Side-chain preferences of a minibinder against a Cytophagales nucleotidyltransferase domain-containing protein

A phenylalanine projecting from a surface helix was the most distinctive residue of the site on the target, a nucleotidyltransferase domain-containing protein from Cytophagales. It lay near one end of a largely nonpolar strip bordered by charged side chains. The starting design, a minibinder of 74 residues, met this strip with its first and third helices. Nothing was tested in the laboratory, and all structures and effects on binding described here were computed.

Target sequence: MQTLHFDAQGHLVPYDLIATDWESFVETFGWNDHRLELIELLHSLLNDINKLSIRSLTLWIDGSFVTKKEKPNDLDVVFVLPKIIHHQFEKDLRLLKNQFARLDVYFVRMIDERERDHFLYVSDRAEWLFQFTMTKPDRVTRRKFPKGFIQITWNNESTLKLT

Starting binder sequence: GFKELGEIIVDFHKKPANRVVEVEDIDDIREELFGKVDDKVEEIAEEFPDVAEDAREHFKNVLRGRIREFKKAQ

Co-folded model of the target and the binder:
Amino acid sequence: MQTLHFDAQGHLVPYDLIATDWESFVETFGWNDHRLELIELLHSLLNDINKLSIRSLTLWIDGSFVTKKEKPNDLDVVFVLPKIIHHQFEKDLRLLKNQFARLDVYFVRMIDERERDHFLYVSDRAEWLFQFTMTKPDRVTRRKFPKGFIQITWNNESTLKLT
Amino acid sequence: GFKELGEIIVDFHKKPANRVVEVEDIDDIREELFGKVDDKVEEIAEEFPDVAEDAREHFKNVLRGRIREFKKAQ
């Protein structure tokens, strides 16, 4: 069980991608019924993705959900999938995204460093790090603040243990 | 390596100087960032020569887009 740390504004620290496990994520961010409802939706999506026989999955979780905000409107998630898997299941993944509208679901193709187009994955990862390590501008002050965000990696066994 | 190319994109947004840069300084910022891309691409070309130019063009295009959005936000 990993302890996650927050700054005075309720943002994860360090202001970077923070690797943790599902149990720590649920314990840290599931402190009320509203949040547990969103986590249950994410869990249902993970189960449906698991039915596609995807053996390994990396998830990035961002937005106000991974802050101290009491009632975040949604849960921002990026599924990082090997290029071959993403290509094979592209239509199924698009349908799942549409079925889970309260989750802001995105997909990133992970491309092995030995492949010619690996730099596209490096670029995609950098763009998400850029977006996820800063808040949206404050409504009143127009200031942006740094924040961390969450990475969880699974195999099929880890997903099954969620229920 | 490729990780350092990605860091150029991430660092553009995180640096305070980039956030307060005057519009007339944009060309200097672009040339600095493109120089960093060129330096890292030359390192990549030593190990992955067949993709170095494609990577150069891709990362420069991404940076052009970020700089364009930064200009519009000023």
């Amino acid at each position: 069980m990993q302890t996650l740390h927050f700054d005075a504004q309720g943002h994860l620290v360090p202001y970077d991608l923070i690797a943790t496990d599902w149990e720590s994520f649920v314990e840290t961010f599931g402190w009320n019924d509203h949040r547990l409802e969103l986590i249950e939706l994410l869990h249902s999506l993970l189960n449906d993705i698991n039915k596609l026989s995807i053996r390994s999955l990396t998830l990035w979780i961002d937005g106000s959900f991974v802050t101290k905000k009491e009632k975040p409107n949604d849960l921002d998630v990026v599924f990082v999938l090997p290029k071959i898997i993403h290509h094979q299941f592209e239509k199924d993944l698009r349908l799942l995204k549409n079925q889970f509208a309260r989750l802001d679901v995105y997909f990133v193709r992970m491309i092995d460093e030995r492949e010619r187009d690996h730099f596209l994955y490096v670029s995609d990862r950098a763009e998400w790090l850029f977006q996820f390590t800063m808040t949206k501008p404050d409504r009143v002050t127009r200031r942006k603040f740094p924040k961390g965000f969450i990475q969880i990696t699974w195999n099929n066994e880890s997903t099954l243990k969620l229920t | 390596g490729f990780k350092e190319l990605g860091e150029i994109i991430v660092d553009f947004h995180k640096k305070p100087a980039n956030r307060v840069v005057e519009v007339e300084d944009i060309d200097d910022i672009r040339e600095e960032l493109f120089g960093k891309v060129d330096d890292k691409v030359e390192e990549i070309a030593e190990e992955f020569p067949d993709v170095a130019e494609d990577a150069r063009e891709h990362f420069k295009n991404v940076l052009r887009g970020r700089i364009r959005e930064f200009k519009k936000a000023q």

From helix 1 of the binder, F2 touched target H118, F119 and V122, I9 and V10 covered target A126, and H13 reached target F130 and M134. From helix 3, D54, A55, H58 and F59 surrounded F119, the projecting phenylalanine, while D54 and R66 formed salt bridges with target R116 and E127, respectively. Each round mutated the best design so far and was judged against it.

The first round, H58K/F59E, was predicted to be damaging. Binder H58 had rested against target F119 and L120 and hydrogen bonded to S123, while F59 had covered target F119, V122 and S123. The variant could not be placed reliably on the target. Charged side chains probably suited this mostly nonpolar surface less well than the two rings, although the mutations were not tested separately.

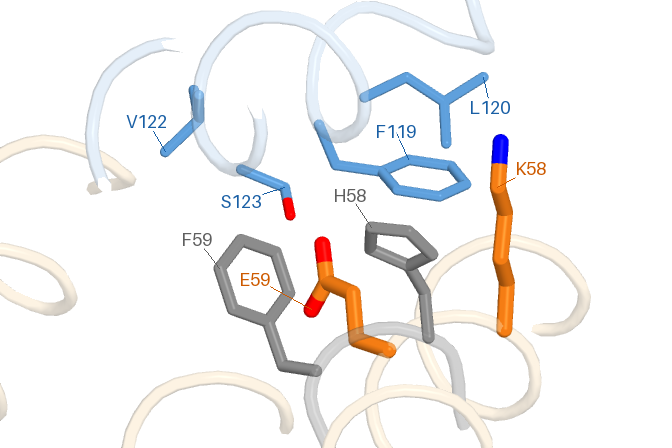
H58K/F59E is laid onto the earlier pose beside target F119, L120, V122 and S123, with old side chains in gray, new ones in orange and target residues in blue. In every panel, a dashed line is a polar contact in that particular model; the text goes by what most predictions agree on, which may be fewer bonds.

K14L, in helix 1, was predicted to be tolerated, with essentially no change in standing. The lysine had only grazed target Y15 and T133, whereas the leucine lay against target M134. This nonpolar contact at the rim of the site apparently added little, and the starting design was retained.

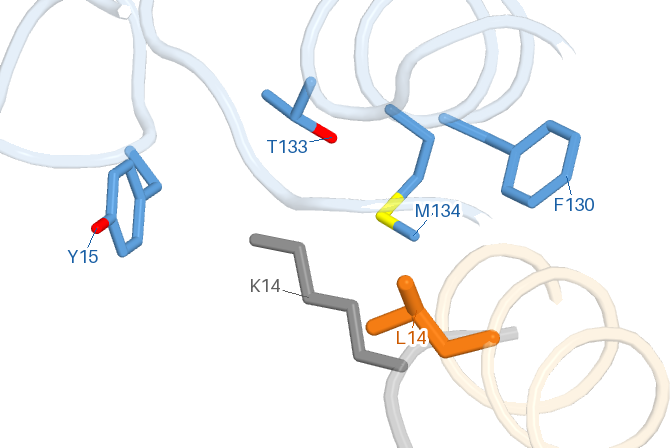
K14L is shown with target Y15, F130, T133 and M134.

F2S came next and was inferior by the score. The phenylalanine near the beginning of helix 1 had met target H118, F119 and V122, and with serine no dependable binding arrangement emerged. A small polar side chain was probably a poor cover for this hydrophobic patch.

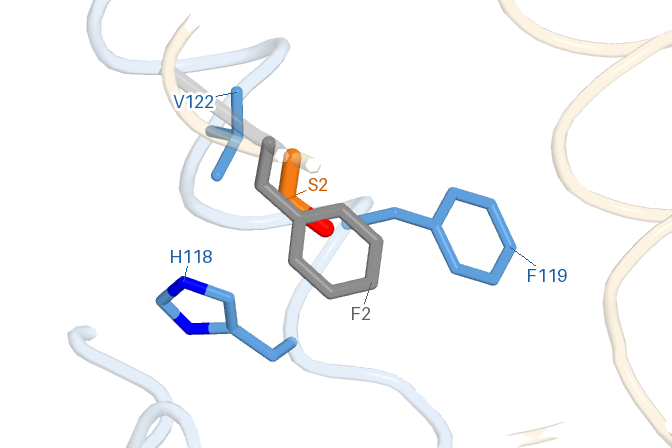
F2S is shown with target H118, F119 and V122.

In the fourth round, I9R/F59M was predicted to be severely damaging. Binder I9 had sat over the methyl group of target A126, and F59 against target F119, V122 and S123. The variant's placement was uncertain. A long charged residue over alanine, the loss of a rigid ring, or both could have been responsible.

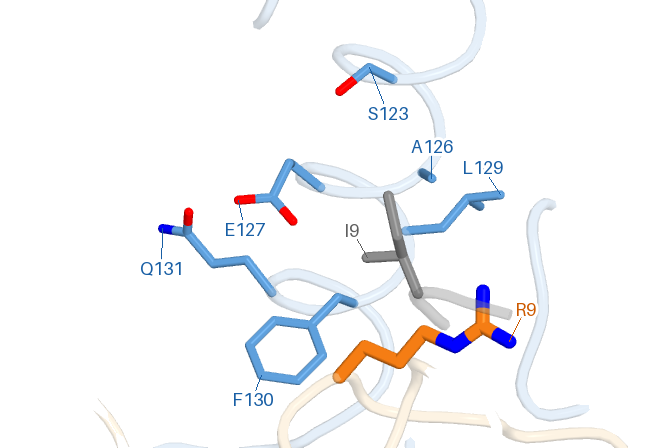
I9R is laid onto the earlier pose near target S123, A126, E127 and F130.

R66H, in helix 3, was superior by the score. Arginine had formed a salt bridge with target E127, whereas histidine hydrogen bonded to that glutamate and lay against both it and target F130. The compact ring seemed to suit a spot where polar and aromatic surfaces adjoined. The mutation was carried forward into the best design so far.

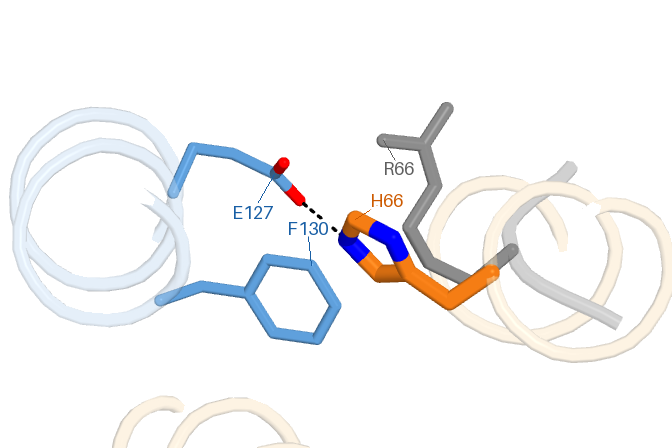
R66H is shown with target E127 and F130.

The helix 1 pair V10A/F12V was predicted to be damaging. Alanine kept the contacts of V10 with target A126 and L129, and V12 settled against target F130, which F12 had only brushed. Binder H66, however, no longer nestled against target E127. Thinner nonpolar coverage or a small adjustment between the helices might explain the result, but neither mutation could be singled out.

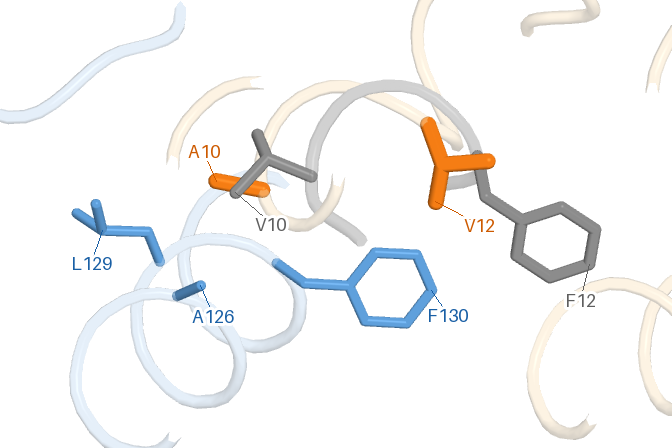
V10A/F12V is shown with target A126, L129 and F130.

The seventh round introduced F2W/K72P and was far inferior by the score. In the best design so far, F2 touched target H118 and F119, while K72, late in helix 3, had no persistent partner on the target. The variant yielded no trustworthy complex. Tryptophan may have been too bulky, and proline, which lacks a backbone amide hydrogen, may have disrupted the end of its helix.

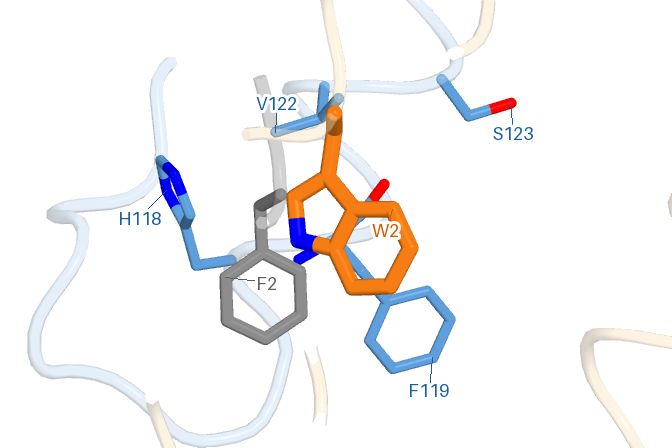
F2W is laid onto the earlier pose beside target H118, F119, V122 and S123.

H13L/H66M was predicted to be damaging. Binder H13 had hydrogen bonded to the backbone of target F130 and touched F130 and M134, while H66 had hydrogen bonded to target E127 and also met F130. The variant's position was left unresolved. Neither new side chain could donate a hydrogen bond, which suggested that nonpolar bulk was insufficient at one or both positions.

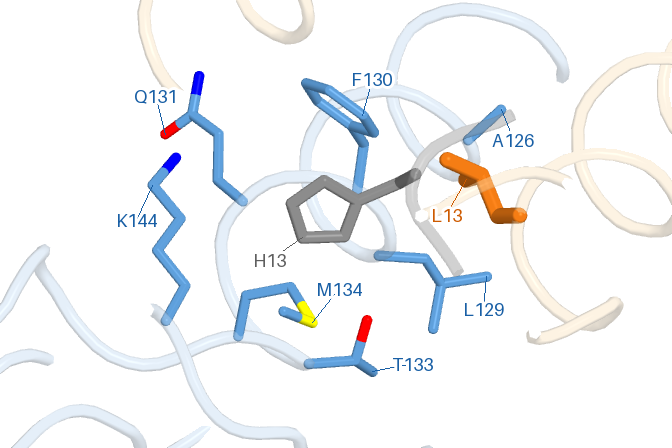
H13L is shown with nearby target residues including L129, F130, T133 and M134.

The ninth round, I9Y/N18D, gave a design that was inferior by the score. Binder I9 had covered target A126, whereas N18, in the loop after helix 1, had no regular target contact at this stage. No reliable pose was obtained. Tyrosine may have crowded the close approach to A126, though a cost from the new negative charge could not be excluded.

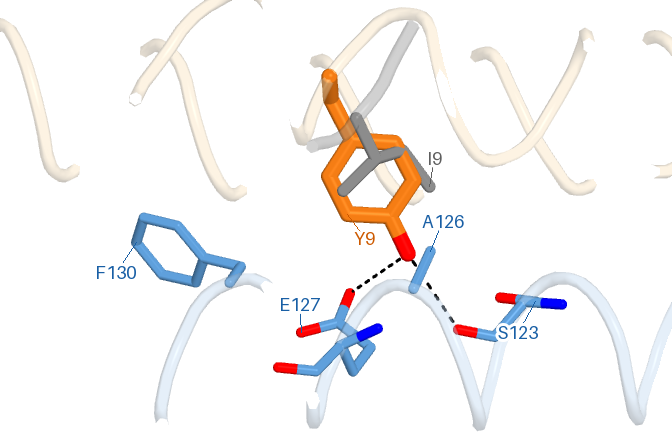
I9Y is shown with target S123, A126, E127 and F130.

For D54K/Q74L, the predicted effect was damaging. Lysine at binder position 54 still touched target F119 but gave up the salt bridge to R116, and a backbone hydrogen bond between binder D50 and that arginine also disappeared. The terminal residue 74 engaged the target in neither form. Charge reversal beside R116 was therefore the likelier cause, although it was not isolated.

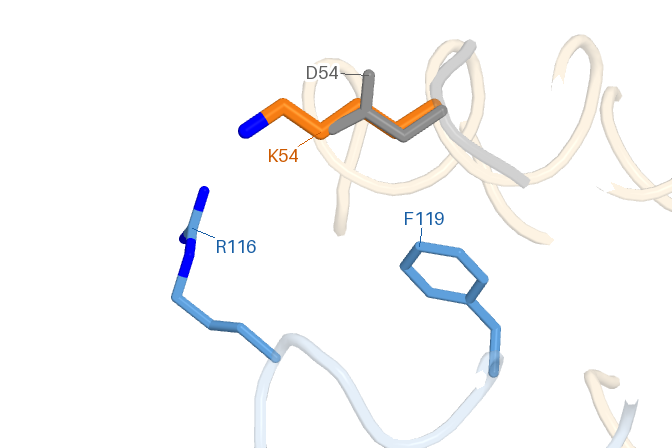
D54K is shown with target R116 and F119.

P16Y/A17F, where helix 1 gave way to the loop, was predicted to be advantageous. Neither original residue had maintained a target contact, and Y16 made none either. F17, however, lay against target M134 and K144, and binder N18 gained a hydrogen bond to the K144 backbone. Methionine and the aliphatic stem of lysine are both good partners for an aromatic ring, so the pair plausibly helped by extending the interface. Removing proline might also have let the loop adjust. Both mutations were kept.

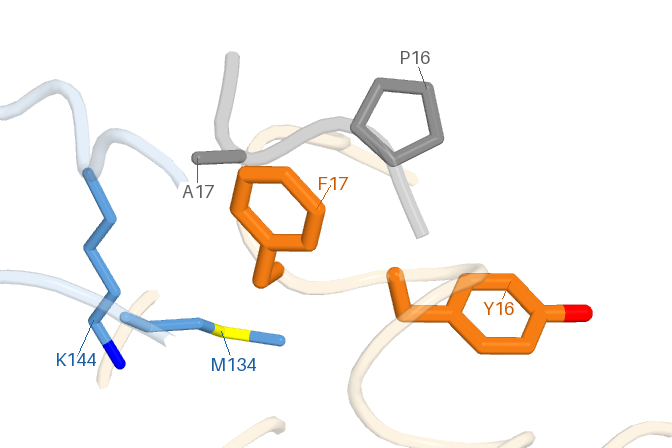
P16Y/A17F is shown with target M134 and K144.

The twelfth round combined F2V/K60E and proved superior by the score. Where F2 had touched target H118 and F119, valine touched F119 and V122. Position 60 in helix 3 had no lasting target contact before or after, and the backbone hydrogen bond between binder D50 and target R116 was lost. Taken with the serine result, this suggested that position 2 needed nonpolar character but no aromatic ring. An indirect benefit from E60 remained possible, and both mutations entered the best design so far.

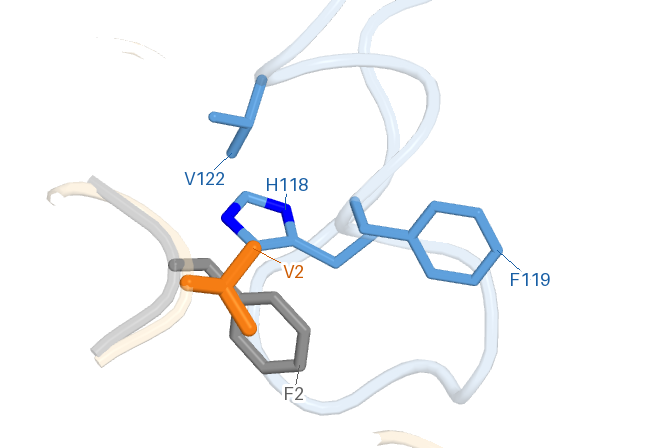
F2V is shown with target H118, F119 and V122.

F70H, in helix 3, was predicted to be strongly damaging. Neither side chain held a contact with the target, yet binder V10 parted from target L129, F59 from V122, and H66 from F130. The backbone hydrogen bond between binder D50 and target R116 returned without compensating. Losses across both helices suggested that F70 supported the binder's own fold in a way that the more polar histidine could not.

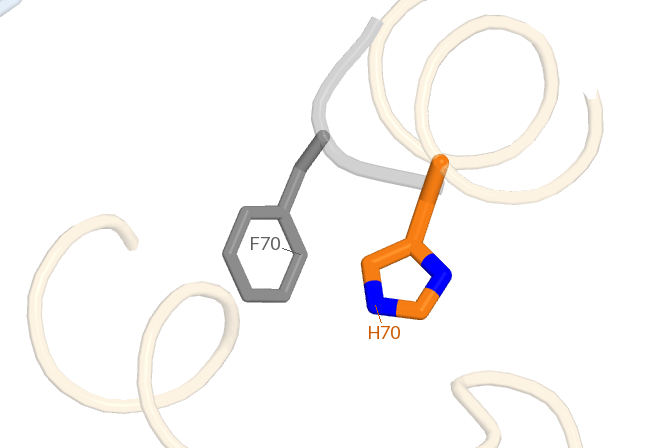
F70H is shown with the old binder laid onto the new pose and no target residue close enough to draw.

With the loop mutation N18W, the design was far inferior by the score. Asparagine had rested against target K144 and hydrogen bonded to its backbone, and the tryptophan variant could not be positioned with confidence. A large indole probably could not reproduce the close fit of a short amide against the main chain.

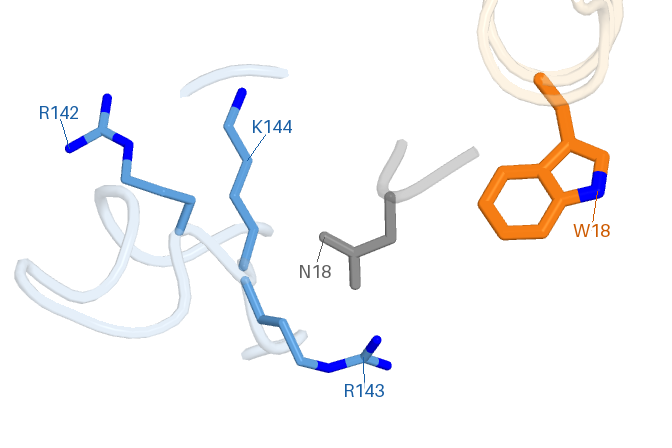
N18W is laid onto the earlier pose beside target R142, R143 and K144.

The fifteenth round, E22D/F70H, was predicted to be severely damaging. Neither binder E22, in a loop, nor F70 had consistently touched the target, and the variant had no well-defined binding mode. Direct contacts thus offered no explanation. F70H had already been very costly alone, making it the more probable cause.

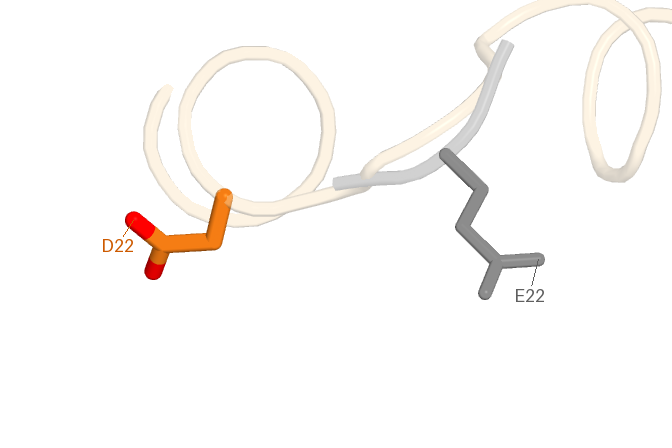
E22D is laid onto the earlier pose, with no target residue close enough to draw.

I9V/N18E was far inferior by the score. Shortening binder I9 removed its contact with target A126 and left only a glancing approach to E127, while E18 lost both the hydrogen bond and the packing that asparagine had made with target K144. Binder V51 gained a contact with target F119, but this apparently did not offset the losses along helix 1 and the loop.

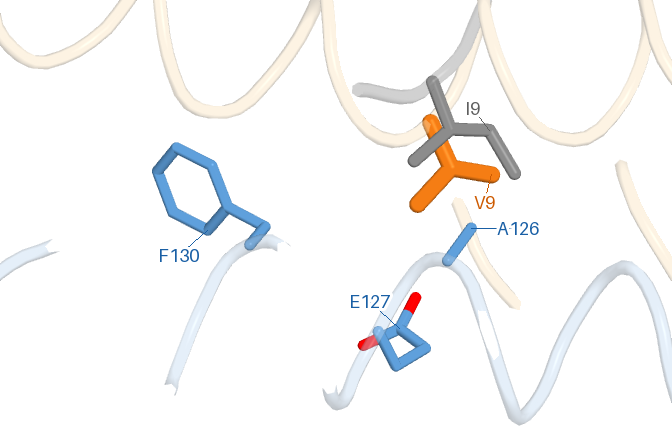
I9V is shown with target A126, E127 and F130.

In the seventeenth round, E22D/K36M was predicted to be damaging. These binder positions, in a loop and in helix 2, stayed out of the interface. Nevertheless, binder V2 lost target F119 and V122, and I9 lost A126, while binder L5 gained target S123 and A126, and F48 gained R114. Helix 1 seemed to have reseated, though the contacts did not reveal why.

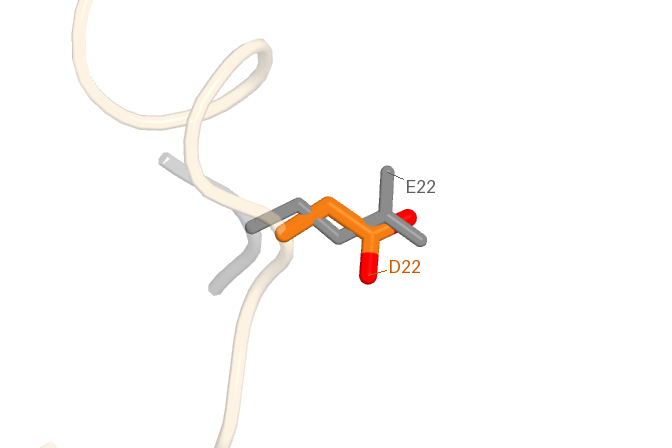
E22D is shown with no target residue close enough to draw.

I9V/D50E ranked as inferior by the score. Here valine preserved the contact of binder I9 with target A126, and E50 in helix 3, like the aspartate before it, lay against target R116 and formed a salt bridge with it. The unchanged contacts did not explain the decline.

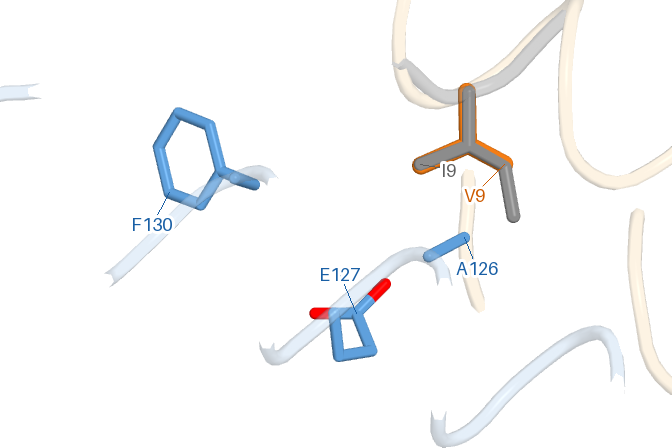
I9V is shown beside target A126, E127 and F130.

G6R/F17I was predicted to be highly damaging. Glycine in helix 1 had just skimmed target V122 and A126, and arginine now pressed against V122. Isoleucine in the loop lost the contacts of F17 with target M134 and K144. The binder shifted, separating its V2 from target F119 and its I9 and V10 from A126. Arginine may have wedged the helix away while the shorter I17 fell out of reach, but their contributions were not separated.

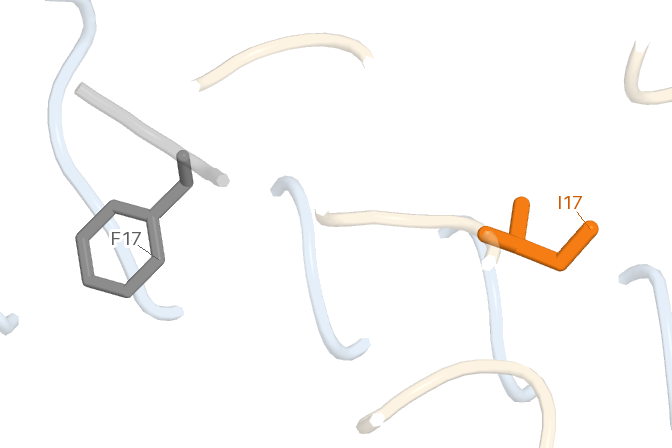
F17I is shown with the old binder laid onto the new pose and no target residue close enough to draw.

The best design overall came from the twelfth round and carried F2V/P16Y/A17F/K60E/R66H. It was far superior to the starting design by the score, and its interface was predicted with confidence.

Final binder sequence: GVKELGEIIVDFHKKYFNRVVEVEDIDDIREELFGKVDDKVEEIAEEFPDVAEDAREHFENVLRGHIREFKKAQ

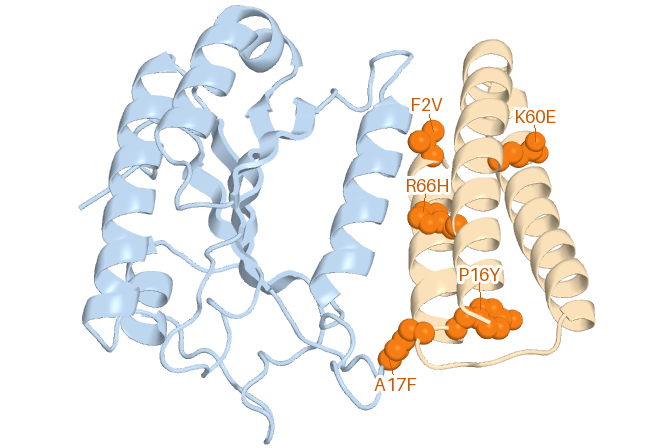
The final complex is shown with the target in pale blue, the binder in pale orange and the side chains that differ from the start as orange spheres.

Taken together, the predictions favored a nonpolar binder face along the target helix, with polar partners at its edges. Binder A55, H58 and F59 enclosed target F119, with H58 also hydrogen bonding to S123. A nonpolar residue at binder position 2 covered target F119 and V122, and the branched aliphatic I9 and V10 spanned A126 and L129. At one end, acidic binder residues 50 and 54 paired with target R116. At the other, binder histidines 13 and 66 met target F130, with H66 hydrogen bonding to E127. Beyond them, an aromatic residue at binder position 17 reached target M134 and K144, and a short amide at 18 engaged the K144 backbone.

Single mutations argued against serine at binder position 2, tryptophan at 18, and histidine in place of F70, even though F70 lay outside the interface. With less certainty, because these mutations came in pairs, the predictions also disfavored charges at 58 and 59, a positive charge at 54, aliphatic replacements for H13 and H66, a bulky residue at 6, smaller residues at 10 and 17, acidic residues at 18, and every replacement tried for I9.